Engineering a minibinder against an SRPBCC domain-containing protein

The surface covered by the binder lay mainly across two helices of an SRPBCC domain-containing protein from Chloroflexota. It had a hydrophobic centre bordered by charged side chains, including those of neighbouring acidic loops.

Target sequence: MPENPVGKTKSQGWEVGVSRTLPIPENKAWQMILSALALPPEDGPESIDYRPGTSFETDDGTQGEIRSYEPGRLIRMKWQPKGSNTNTTLQIRITPAKTGTRISVHHEWLADSQHREAMRAQWARILEDLKDSIT

Starting binder, 82 residues: MRSEEEKREILEEFLKTVFGLLEDEEDKRLIRRLIRMVKRGEDIQPVILRFAIFKRSFEDRDPELYEKLKRLLEELEEEIKQ

Folding the sequences together gives this model.
Amino acid sequence: MPENPVGKTKSQGWEVGVSRTLPIPENKAWQMILSALALPPEDGPESIDYRPGTSFETDDGTQGEIRSYEPGRLIRMKWQPKGSNTNTTLQIRITPAKTGTRISVHHEWLADSQHREAMRAQWARILEDLKDSIT
Amino acid sequence: MRSEEEKREILEEFLKTVFGLLEDEEDKRLIRRLIRMVKRGEDIQPVILRFAIFKRSFEDRDPELYEKLKRLLEELEEEIKQ
Repeated sequence: MPENPVGKTKSQGWEVGVSRTLPIPENKAWQMILSALALPPEDGPESIDYRPGTSFETDDGTQGEIRSYEPGRLIRMKWQPKGSNTNTTLQIRITPAKTGTRISVHHEWLADSQHREAMRAQWARILEDLKDSIT
Repeated sequence: MRSEEEKREILEEFLKTVFGLLEDEEDKRLIRRLIRMVKRGEDIQPVILRFAIFKRSFEDRDPELYEKLKRLLEELEEEIKQ
């Protein structure tokens, strides 16, 4: 059938979004999510240059490439976890909210609906772990 | 009430204990990095978060170690709150 299922688009393939608002400042939310993703530091020892085109590997083996970067606000990157045959696109956005800071995760170019649901669950768990770590 | 420096000392000792339980080199590399972050004076919350995610990775691949890491994290969190 030609109908696109929920979570699939012609321009981005299978995709999922997960967000959460937490009662913390934006700079803290940014540092927490970078840590959760095991991303290299933005400066100092072991840092990478966060510019479009920079390739990197996380300490848990994800291969990535920066596509967009706005310090403290947005990072968009290619994202292929160790052992995965699917090179995805992952975006993190930080925005202000009435009760704190909203962290938005958008994950695109996923392989199929099962992969989409696995990533939705994973990001939801990571955001829950983040909430728990600040209490 | 513990100071942030006291919390970092507790966290560093916790991470060294965890390091001693690991055999896989990639797992050790991650914990060694967390220890370096603590030694540099970084905030404890990002380190604890990264460890919680690391611990969860063992749930299927080493359930016995997972349960031990879970207990150790609970003890750490209690000690830090004192």

The binder's third helix placed L49 and I53 on a patch formed by target M32, A36, I126 and L130, while its second helix reached target E46 and D59. All structures and effects on binding were computed rather than measured. Each mutant was made from, and compared with, the best design so far, called the baseline.

The first mutant combined Q45D and P46V. Q45 had rested against target K28 and M32, while P46 touched M32 and made a backbone hydrogen bond to target S35. The mutant was predicted to gain affinity and became the baseline. D45 formed a salt bridge with target K28 and hydrogen bonds with the target's terminal T135, and V46 met target Q31. These polar links probably helped, although removing a helical proline may also have mattered.

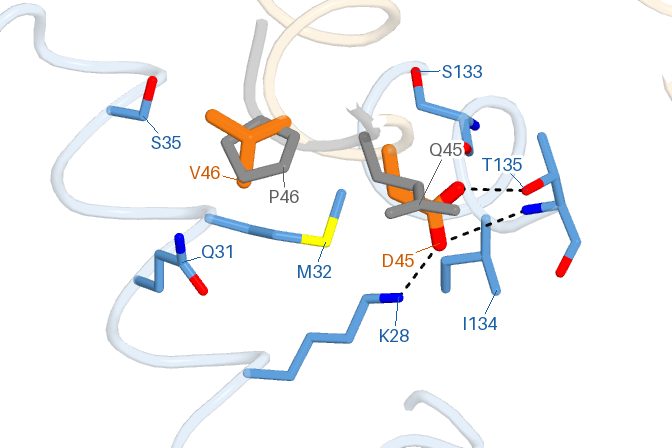
Q45D and P46V near target K28, Q31, M32 and T135, with old side chains gray, new ones orange and target residues blue. Each close-up shows one of several predicted models, with close polar atoms joined by dashes; a bond that most other predictions lack is treated as absent in the text.

Next came R33N with L49V. R33 had formed salt bridges with target E46 and D59, and L49 had contacted target M32, A36, D129 and L130. With these substitutions, the binder was expected to bind about equally well, and the baseline stood. N33 hydrogen-bonded to target D59, while V49 lay against target M32, L130 and S133. Either both changes were nearly neutral or their effects cancelled.

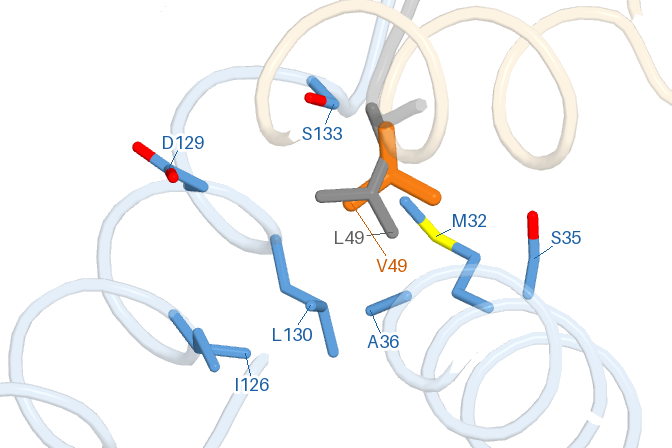
L49V among target M32, A36, L130 and S133.

L49I and R50L altered the same leucine and an arginine that touched target S35 and paired with target D59. Predicted binding appeared greatly diminished, and no reliable bound arrangement emerged. Losing a positive charge beside an acidic loop was a plausible cause, but could not be separated from the change in shape at position 49.

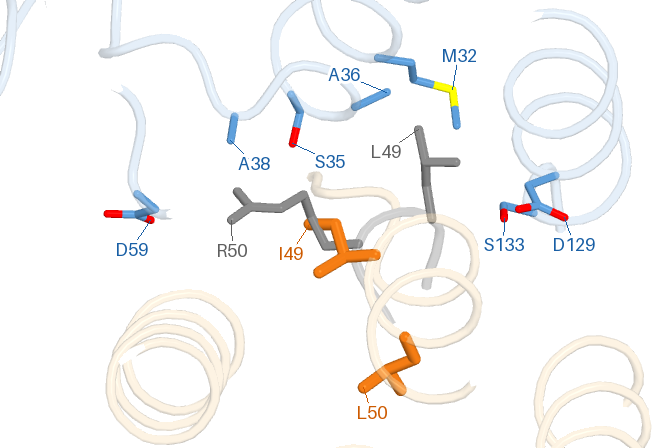
L49I and R50L laid onto the baseline pose, near target M32, S35 and D59.

R33N was then paired with L49M, again replacing the arginine at target E46 and D59 and the leucine on the hydrophobic patch. This mutant was predicted to lose affinity. N33 offered target D59 a hydrogen bond, M49 touched target M32, S35, A36 and L130, and binder D45 lost contact with target M32. Since the earlier R33N mutant differed only at position 49, compact valine seemed to suit this site better than long, flexible methionine.

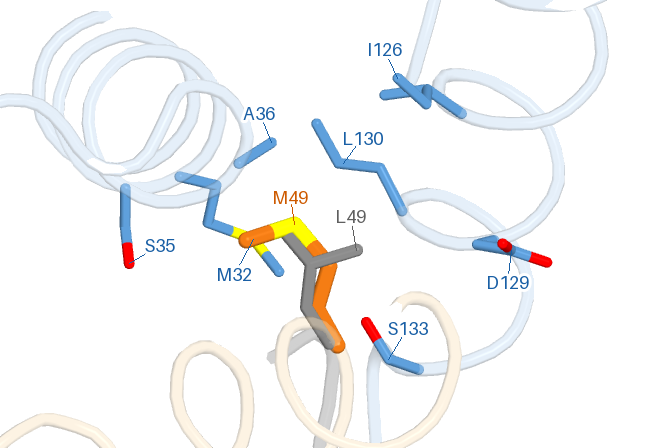
L49M among target M32, S35, A36 and L130.

D43A and R56K changed a loop aspartate paired with target K28 and an arginine that lay against target R125 and paired with target D129. With both made, the binder was expected to bind far worse, and it could not be placed with confidence. Alanine cannot form a salt bridge, and lysine lacks arginine's broad hydrogen-bonding group, so either might have been responsible.

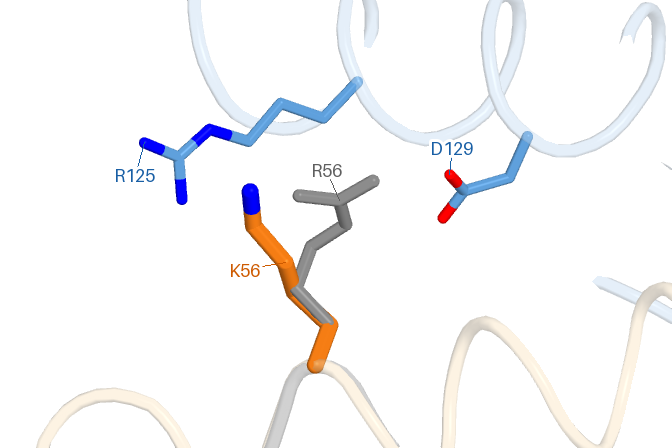
R56K laid onto the baseline pose, beside target R125 and D129.

V46Y and R50Y replaced the valine touching target Q31 and the arginine at target S35 and D59. In their presence, modelled binding appeared much weaker, with no dependable complex. Two aromatic rings may have crowded the interface, and the charge facing target D59 was also gone.

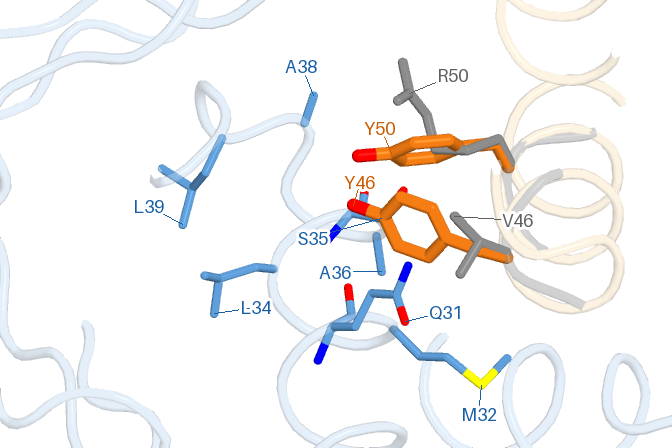
V46Y and R50Y laid onto the baseline pose, near target Q31, M32, S35 and A38.

D45H with L49K changed the aspartate linking target K28 and T135, along with the leucine on target M32 and L130. The mutant was predicted to lose a great deal of affinity, and its position on the target was uncertain. Likely costs were the missing negative charge beside target K28 and the burial of a lysine among nonpolar side chains.

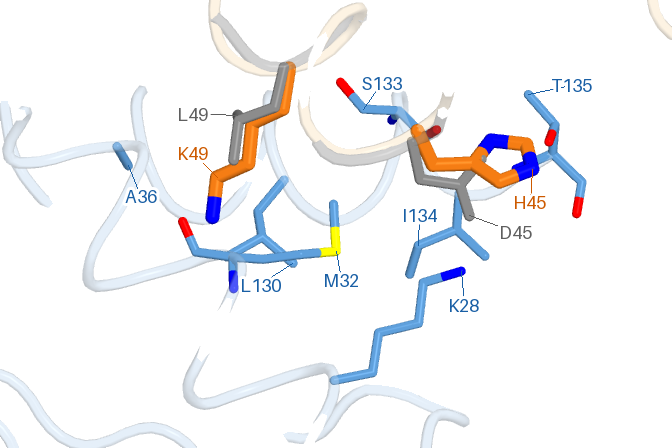
D45H and L49K laid onto the baseline pose, near target K28, M32, L130 and T135.

I48A and R56Q followed. I48 had leaned on target S133, and R56 on target R125 and D129. With this pair, the binder was expected to bind far worse, and no trustworthy pose was found. Both mutants lacking R56 had fared badly, suggesting that its salt bridge to target D129 mattered, although each carried a second substitution.

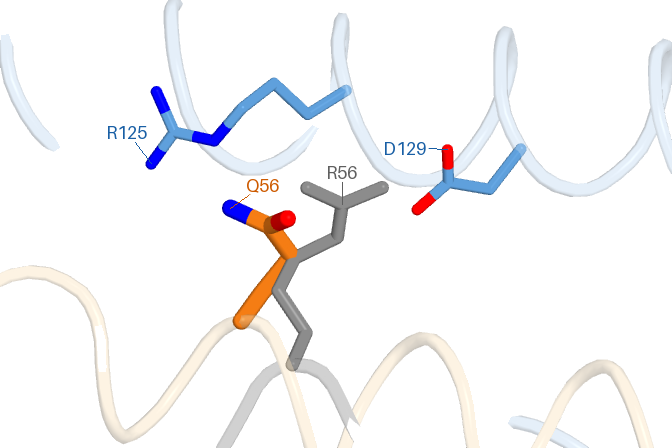
R56Q beside target R125 and D129.

R50H and A52V replaced the arginine paired with target D59 and an alanine against target D129. Computed binding appeared sharply diminished. H50 hydrogen-bonded to target S35 but made no salt bridge, while V52 touched target D129 and S133. The lost charge pair may have outweighed the added packing, or valine may have been too bulky.

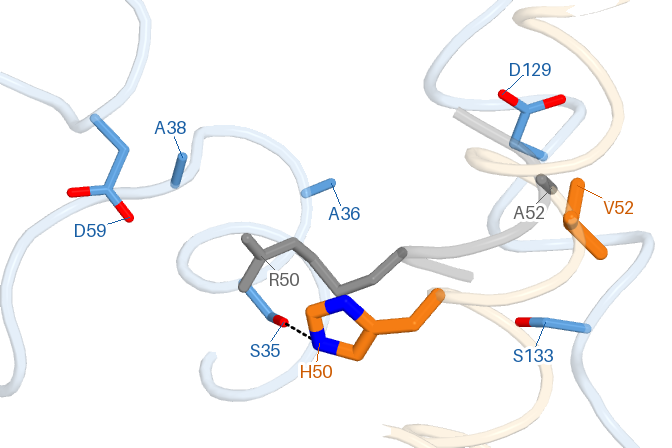
R50H and A52V near target S35, D59, D129 and S133.

K81R changed a lysine in the fourth helix that had no lasting contact with the target. The mutant was predicted to keep roughly the baseline's affinity and was not retained. R81 hydrogen-bonded to the backbone of target I134, but such a bond at the rim may offer little over one to water.

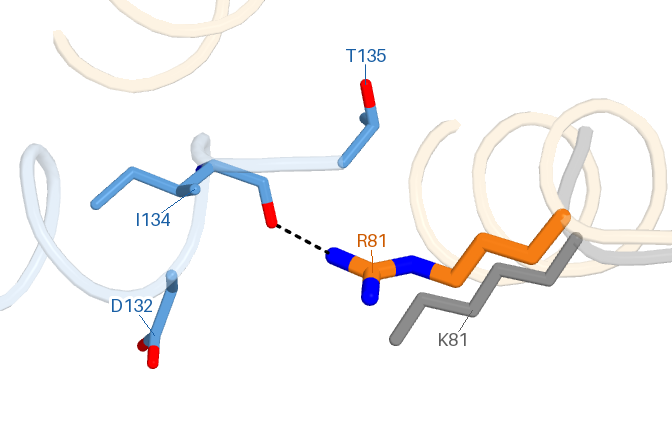
K81R near target D132, I134 and T135.

E4V altered a glutamate in the first helix, away from the interface. With this substitution, the binder was expected to bind about as well as before, and the baseline was kept. Valine made no steady contact either, which probably explained the result.

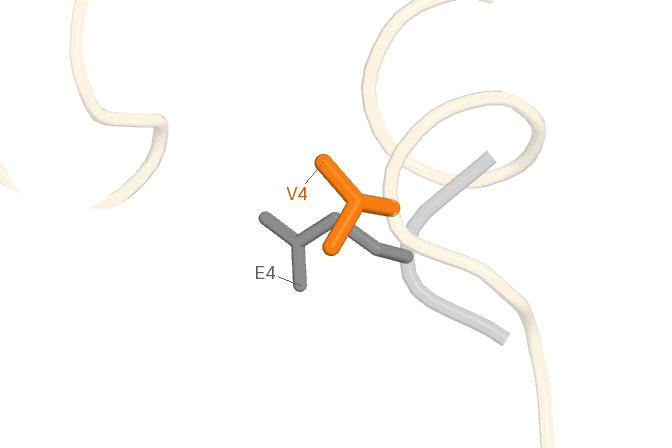
E4V, with no target residue close enough to be drawn.

D45N put a neutral amide in place of the carboxylate that engaged target K28 and T135. In its presence, predicted binding appeared greatly diminished. N45 still touched target M32 and S133, but the salt bridge and the hydrogen bonds to target T135 disappeared. Because this lone substitution barely changed side-chain size, it pointed to the negative charge as the important feature.

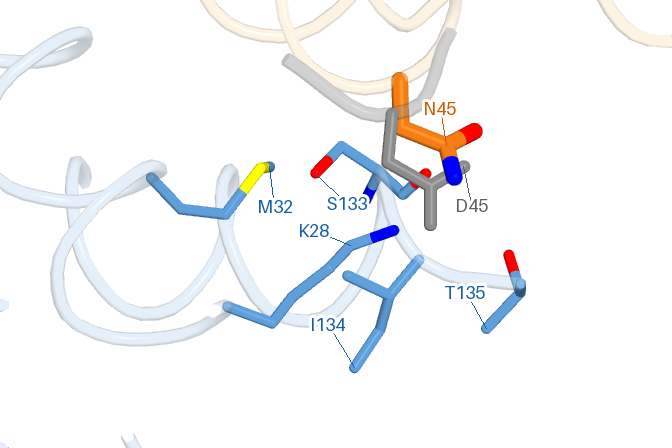
D45N near target K28, M32, S133 and T135.

L30I and E77M changed a leucine with no persistent target contact and a glutamate that only grazed target D132. The mutant was predicted to gain affinity and became the baseline. I30 made no steady contact, whereas M77 settled against target S133. Added packing and the removal of an acid near target D132 offered an explanation, though a contribution from I30 could not be excluded.

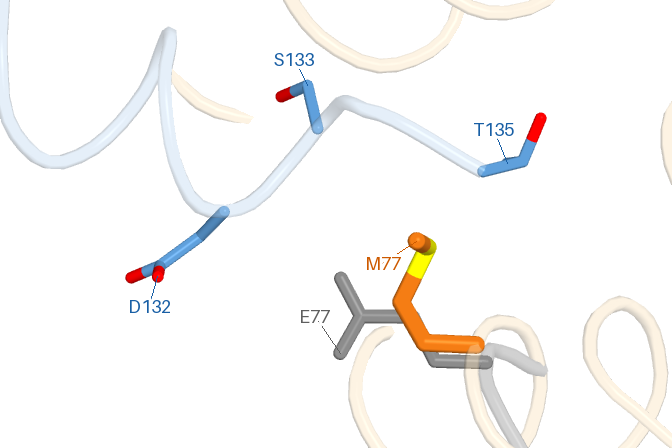
E77M near target D132, S133 and T135.

R33H and R50H replaced two arginines, the first paired with target D59 and the second, in this baseline, resting on target S35. With both made, the binder was expected to bind worse. H50 stayed against target S35, but H33 lost steady contact with the target. Histidine, shorter and mostly uncharged, was probably a poorer partner for the acidic loop.

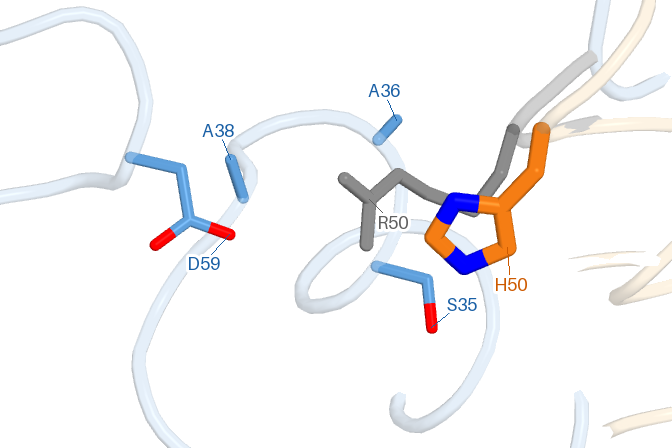
R50H near target S35, A36, A38 and D59.

V46P restored the original proline where valine touched target Q31 and M32. Modelled binding appeared far weaker, with no convincing bound pose. Proline lacks a backbone NH and restricts local geometry, so it may have disturbed the placement of neighbouring D45. The starting design had accommodated it, so its cost seemed to depend on the surrounding sequence.

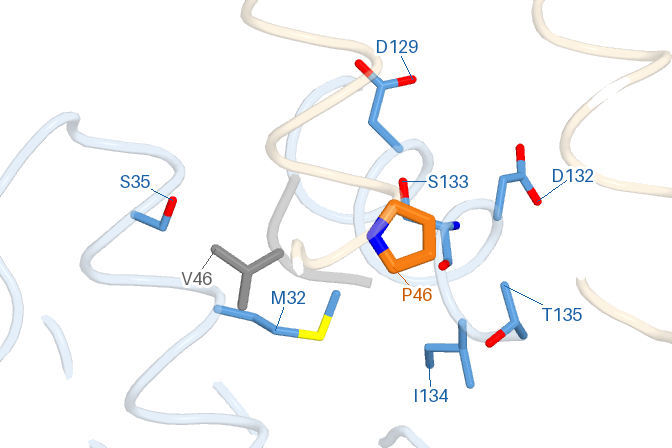
V46P laid onto the baseline pose, near target M32, S35 and S133.

L49V was then made alone, shortening the leucine that contacted target M32, A36, D129 and L130. The mutant was predicted to gain affinity and was carried forward. V49 fitted against target M32, L130 and S133, while binder I44 reached target T135, the V46 backbone bonded to target S35, and R50 paired with target D60. The smaller side chain may have let the helix seat better. Earlier, R33N might have masked this benefit, although the baseline had also changed since then.

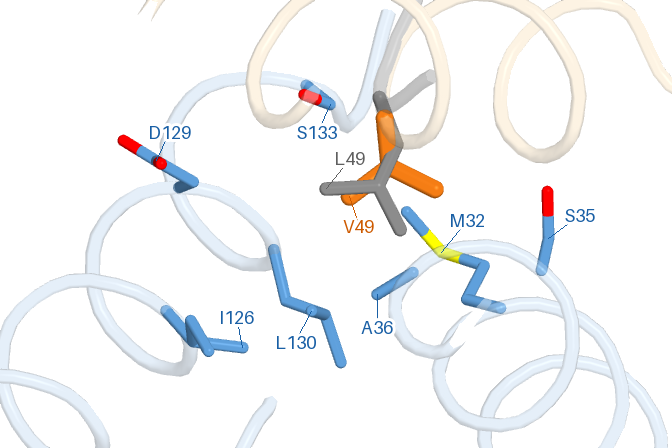
L49V among target M32, S35, L130 and S133.

This last mutant was the best design overall. It carried L30I, Q45D, P46V, L49V and E77M, and was predicted to bind far better than the starting binder, with a confidently modelled interface.

Final sequence: MRSEEEKREILEEFLKTVFGLLEDEEDKRIIRRLIRMVKRGEDIDVVIVRFAIFKRSFEDRDPELYEKLKRLLEELMEEIKQ

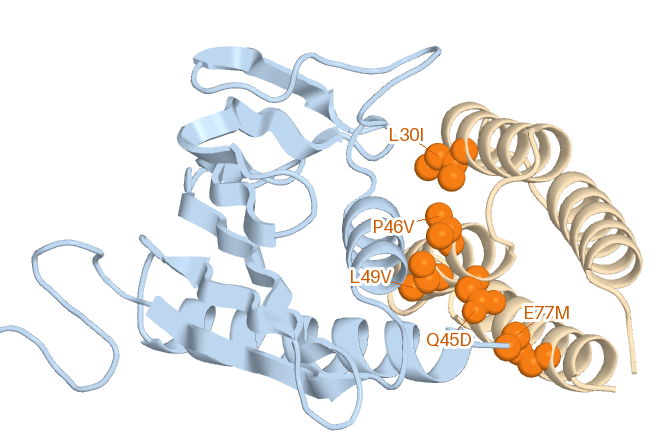
The whole final complex, with the target pale blue, the binder pale orange and side chains that differ from the start as orange spheres.

Taken together, the predictions favored an interface carried by the binder's third helix. The clearest preferences were for aspartate at 45, linking target K28 and T135, valine rather than proline at 46, and a compact hydrophobic residue at 49 against target M32 and L130. Paired substitutions gave less direct support for methionine at 77, for keeping D43, I48 and A52, and for arginines at 33, 50 and 56 facing target E46, D59, D60 and D129. The predictions argued against neutralizing position 45 or returning proline to 46 and, less certainly, against lysine or methionine at 49, tyrosines at 46 and 50, and giving up the salt bridges around the hydrophobic patch.